User: The target is S-adenosylmethionine tRNA ribosyltransferase from Actinomycetes.

Target sequence: MDDVDARLERAIGALLDDRRAGATICPSEAARAVDPQGWRGLVPAARAAAGRLAAAGRVEVTQRGEVVDVATARGPVRVRRRHGGPPAGGSSLGGP

Starting minibinder: PLVSEREFRRAEQVLADMFEEQDQALGGTGRLSAKAFLEVLEDFVAFLKEEFSPGEARELLERTRPAMERMARRYLQ

This is the structural model for those sequences.
């Protein structure tokens, strides 16, 4: 079972885990990681994937520095690792 | 320069991605009102201020001006 929604969630997690130092990503970056050629069509799904991760406590979605609900926010959003929460991409990031 | 070429290219991509996301949020017509266009620029400035020092953010704003002009041609017309 390797549907696009699961791939987008994993892409968000991997991008954030790779950039741990307080960096953020946007849904388009995750969409491009999954499908570089068709990423525009994946942006709504990438936003939904970020929303699911936020609901699970893995990430926060922000707009201009404020936490927002991605389902109702309009326009560009940033996704960041949740402060003090579990790793965004899951358990594959064991210690060095 | 204060900002590496890789970081500059990423900032350009973030800017372009923000405009694509704004366009899709407003129906995907490829056209944005002046208000919607300026909202993206505000989001981009906020991104720069959150991820870079003030000097780096200033440098990136200067270096991304051609990209901002391309976005204006693409979306305001």

Expert: Every structure and binding outcome discussed here is a computed prediction, not a laboratory measurement.

User: The first trial mutates the binder with D17E, E21S and A46D. What happens?

Expert: D17 touches target S28 and forms a salt bridge with target R32, E21 hydrogen-bonds to that serine and touches target V43, and A46 grazes target R64. Predicted binding is greatly reduced. No reliable complex emerges, so the cause is unclear.

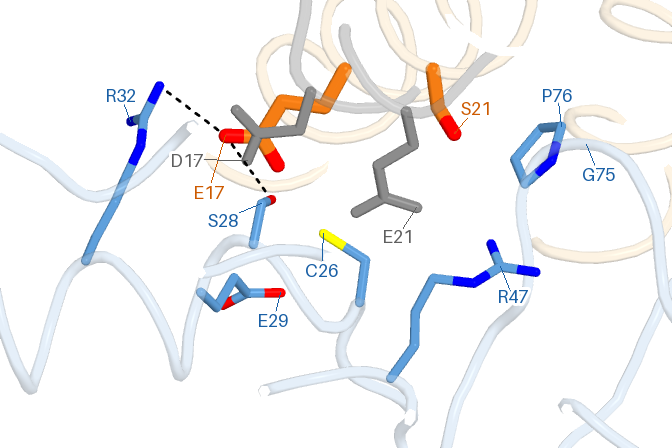
E21S and D17E near target S28 and R32, with old side chains gray, new ones orange and target residues blue. These views use one predicted model apiece and draw its polar contacts as dashes; the text goes by what most predictions agree on, which may be fewer bonds.

User: What about D17I, F47Y and E51S?

Expert: D17 pairs with target R32, F47 rests on target R78, and E51 touches target A23 and hydrogen-bonds to target T24. The combination reduces predicted binding, leaving the starting design as the incumbent. The binder cannot be placed with confidence, though lost polar contacts may contribute.

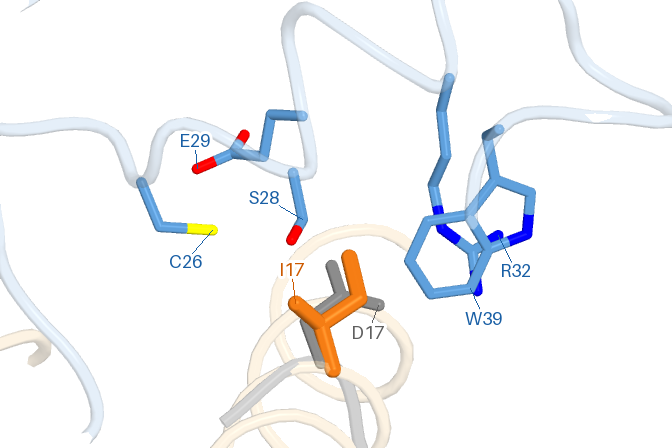
D17I beside target S28 and R32.

User: And Q24M alone?

Expert: Q24, in the binder's first helix, hydrogen-bonds to the backbone of target R40. Predicted binding is improved, and this becomes the incumbent. Methionine lies against target R40 and V43, while binder E51 gains a backbone hydrogen bond with target R20. A flexible, nonpolar side chain probably suits the valine and the arginine's hydrocarbon stem.

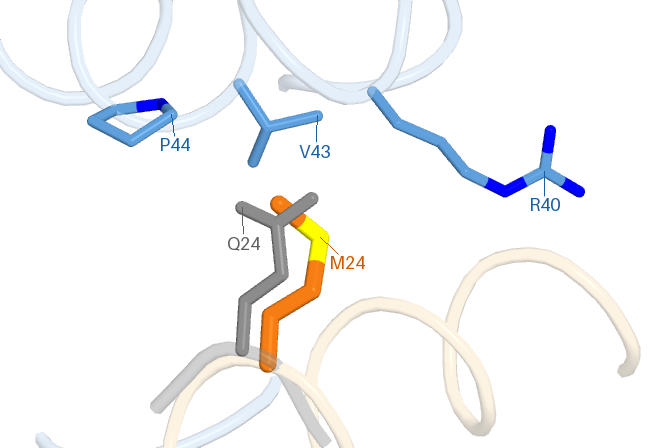
Q24M with target R40, V43 and P44.

User: What does E51D do?

Expert: E51, in the second helix, contacts target R20, A23 and the T24 backbone. Predicted binding is essentially unchanged, so the incumbent stays. Aspartate gives up the R20 bond but adds one to the T24 side chain, possibly an even trade.

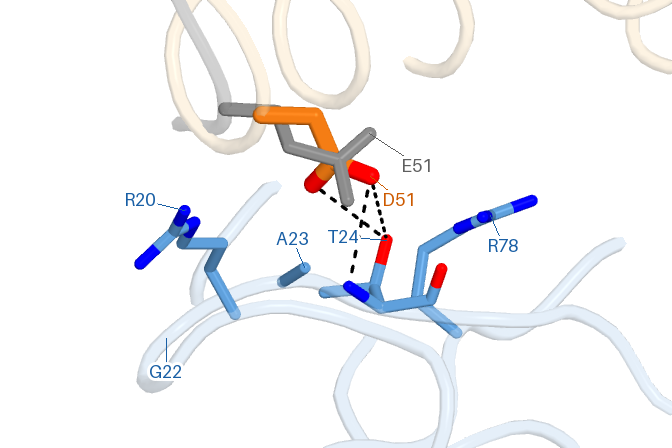
E51D near target R20, A23 and T24.

User: How do M18Y, M24Q and D43Q fare?

Expert: M18 touches target P76, M24 meets target R40 and V43, and D43 forms a salt bridge with target R64. Together they sharply reduce predicted binding. Tyrosine reaches target R78 as well as P76, Q24 regains its backbone bond, and Q43 touches R64 without pairing charges. Undoing the helpful methionine and neutralizing the aspartate may both matter.

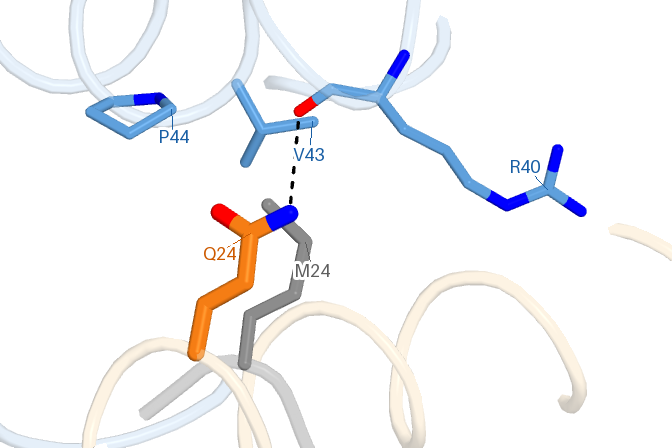
M24Q beside target R40 and V43.

User: What happens with F47L?

Expert: F47, in the second helix, leans on target R78. With leucine, predicted binding is reduced. The R78 contact survives, and although binder A46 loses touch with target R64, the contacts offer no clear explanation.

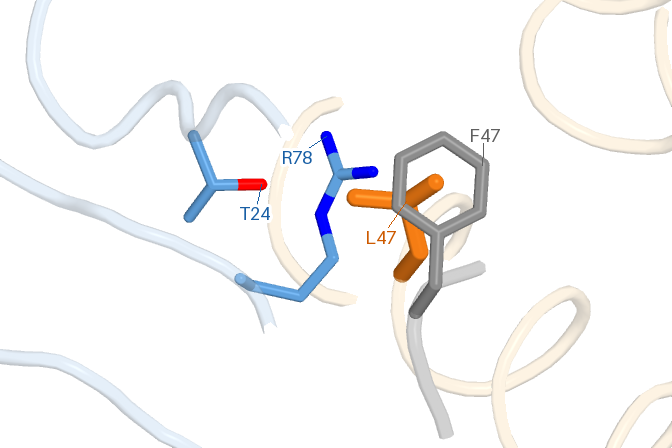
F47L with target T24 and R78.

User: And Q22Y?

Expert: Q22, in the first helix, sits against target P76. Here predicted binding is strongly reduced. Tyrosine covers target G75 and P76, while binder E51 loses its bond to target R20. The bulky ring may shift the binder on this loop.

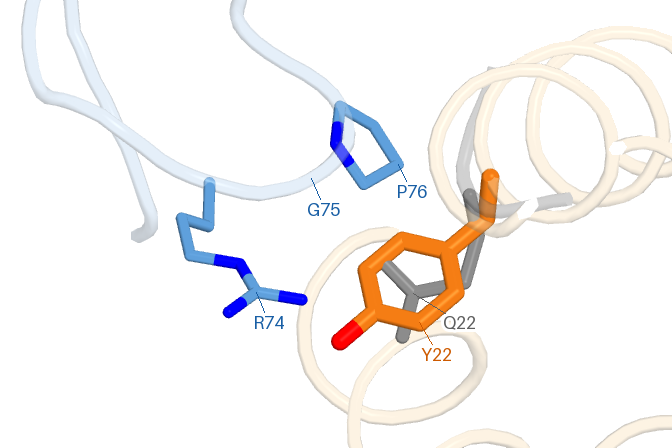
Q22Y near target G75 and P76.

User: What comes of Q13L, L38D and G55E?

Expert: Q13 rests against target R32, whereas L38 and G55 make no lasting target contact. Predicted binding is reduced. L13 only brushes that arginine, neither new acid engages the target, and binder E50 loses its salt bridge to target R80. The acids might also disturb the binder's own helices, but the effects cannot be separated.

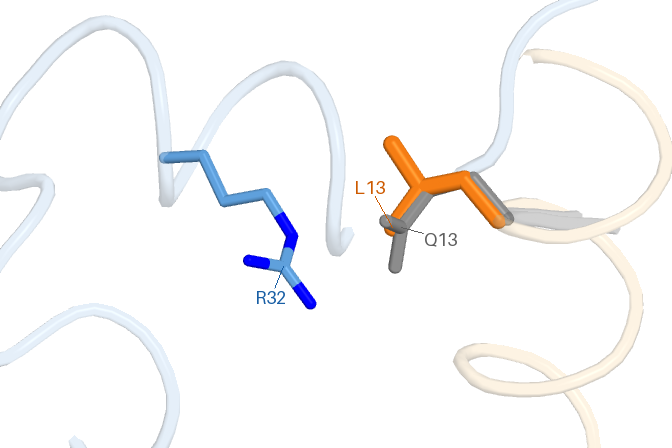
Q13L beside target R32.

User: How about E20V, E50H and E51D?

Expert: E20 touches target W39 and pairs with target R40, E50 pairs with target R80, and E51 meets target R20, A23 and T24. This trial improves predicted binding, and all three mutations join Q24M in the incumbent. Valine nestles against W39 and R40, histidine hydrogen-bonds to R80, and aspartate bonds to both backbone and side chain of T24. Binder E21 also swaps its bonds to target S28 for a salt bridge with target R47. E51D alone is neutral, so the gain probably involves the other mutations or the combination.

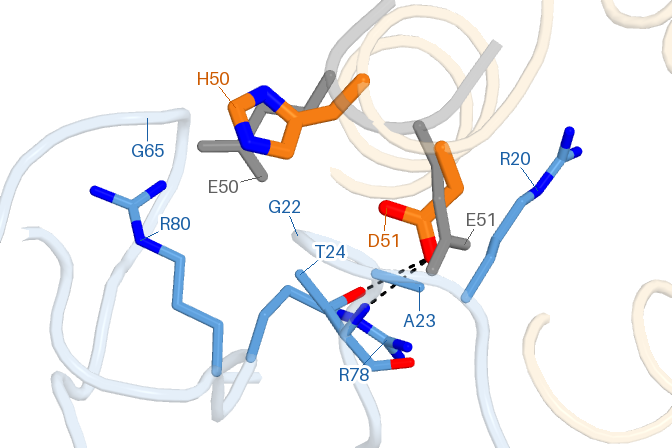
E51D and E50H with target A23, T24 and R80.

User: What about A25E, E42F and F47A?

Expert: A25 touches target R74, E42 skims target R64, and F47 lies on target R78. Predicted binding stays about level, and the mutations are not kept. E25 meets target G75, F42 finds no steady partner, and A47 still touches R78. A new salt bridge from binder D51 to that arginine may offset losing the ring.

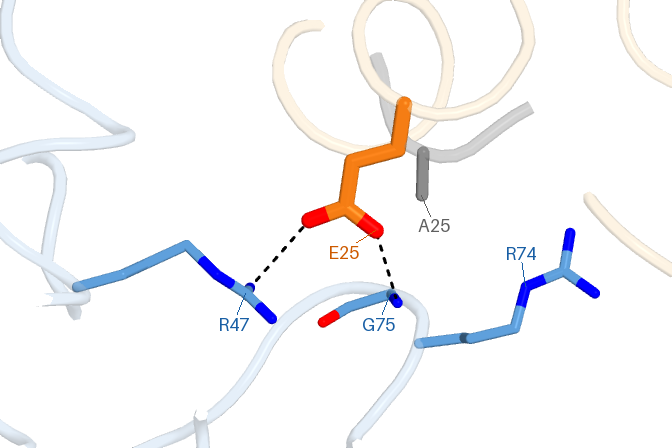
A25E near target R74 and G75.

User: What does D51T do?

Expert: D51 contacts the target loop at R20, A23 and T24. The mutation greatly reduces predicted binding. Threonine holds no stable target contact, and salt bridges to target R47 and R64 disappear elsewhere. It probably lacks the reach and the carboxylate to hold this loop.

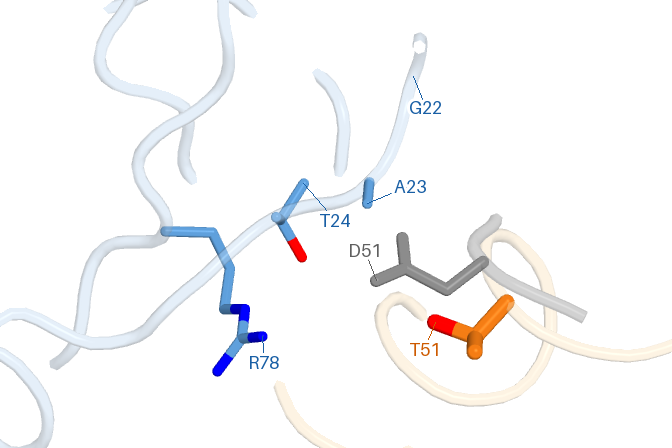
D51T beside target A23 and T24.

User: And M18R, D43H and F47E?

Expert: M18, D43 and F47 meet target P76, R64 and R78, respectively. Predicted binding is much reduced. E47 gains a salt bridge to R78, but binder R18 brings positive charge close to that same arginine, and H43 replaces the R64 salt bridge with a hydrogen bond. Repulsion and the lost pairing plausibly outweigh the gain.

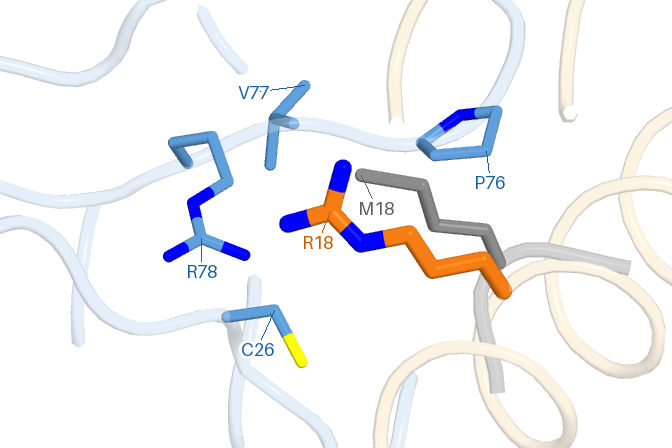
M18R with target P76 and R78.

User: How does E42S fare?

Expert: E42, in the second helix, hardly reaches target R64. Serine leaves predicted binding roughly unchanged and is not adopted. Its contact is just as faint, suggesting that this position contributes little.

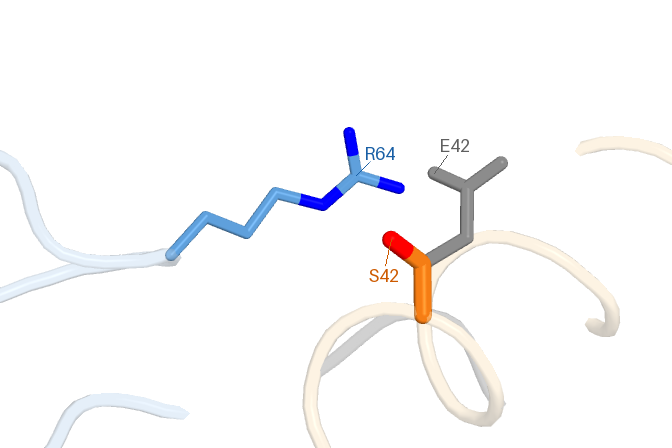
E42S near target R64.

User: And its neighbor, D43V?

Expert: D43 lies against target R64 and pairs with its charge. Predicted binding is reduced. Valine touches target P76 instead, and binder E42 takes up a salt bridge with R64, apparently an inadequate substitute.

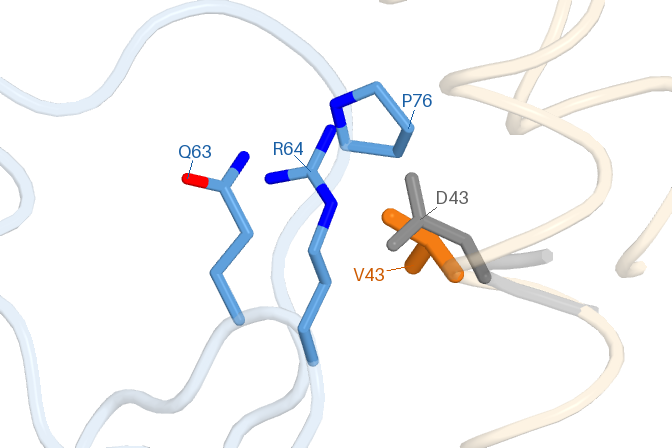
D43V with target R64 and P76.

User: What happens with V14N?

Expert: V14, in the first helix, makes only glancing contact with target E29 and R78. Predicted binding is improved, and the mutation enters the incumbent. Asparagine hydrogen-bonds to both, and binder D43 gains a bond to the backbone of target R64. An amide both donates and accepts hydrogen bonds, which likely suits a spot between opposite charges.

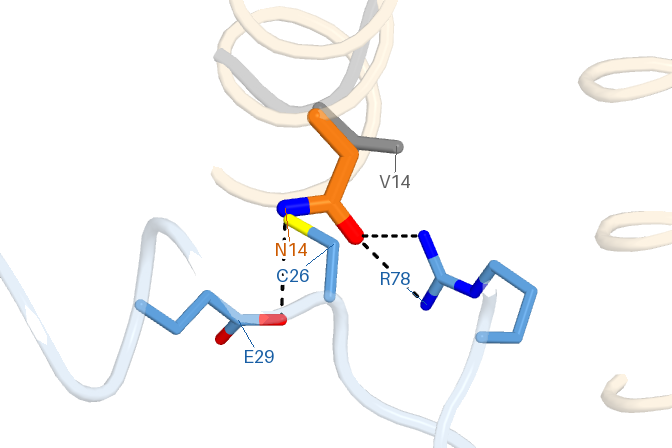
V14N near target E29 and R78.

User: What about E7T, D51L and F52W?

Expert: E7 forms a salt bridge with target R20, F52 rests on that arginine from a binder loop, and D51 holds target A23 and T24. Predicted binding is severely reduced, and no dependable bound arrangement is found. Given D51T, losing the aspartate is a plausible cause, though this trial does not isolate it.

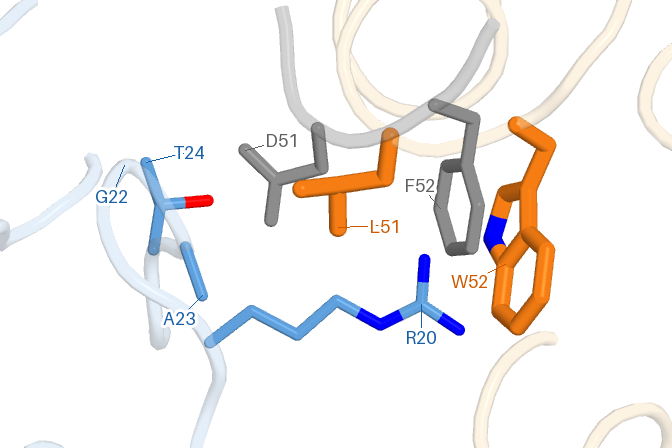
D51L and F52W beside target R20, A23 and T24.

User: Which design is best overall?

Expert: The incumbent carrying V14N, E20V, Q24M, E50H and E51D. Its predicted binding is greatly improved over the start, and its interface is modelled with confidence.

Its sequence: PLVSEREFRRAEQNLADMFVEQDMALGGTGRLSAKAFLEVLEDFVAFLKHDFSPGEARELLERTRPAMERMARRYLQ

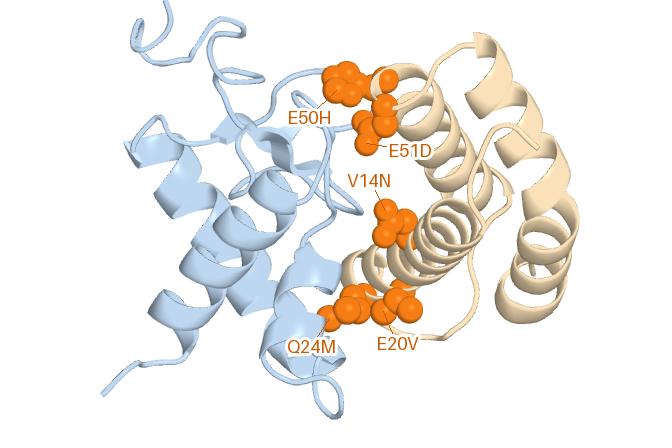
The whole final complex, with the target pale blue, the binder pale orange and side chains that differ from the start as orange spheres.

User: What does this target want from a binder?

Expert: Along the binder's first helix, the predictions favor an amide at 14 between target E29 and R78, and methionine at 24 against target V43. The best design also has acids at 17 and 21 facing target R32 and R47, M18 on target P76 and V20 on target W39, though these positions change only in combinations.

Along the second helix, they favor an acid at 51 for target T24 and aspartate at 43 for target R64. Histidine at 50 is compatible with target R80. Phenylalanine beats leucine at 47, although alanine is tolerated in one combination, and 42 appears permissive.

The predictions argue against tyrosine at 22, against removing the acids at 43 or 51 and, less certainly, against adding positive charge beside target R78.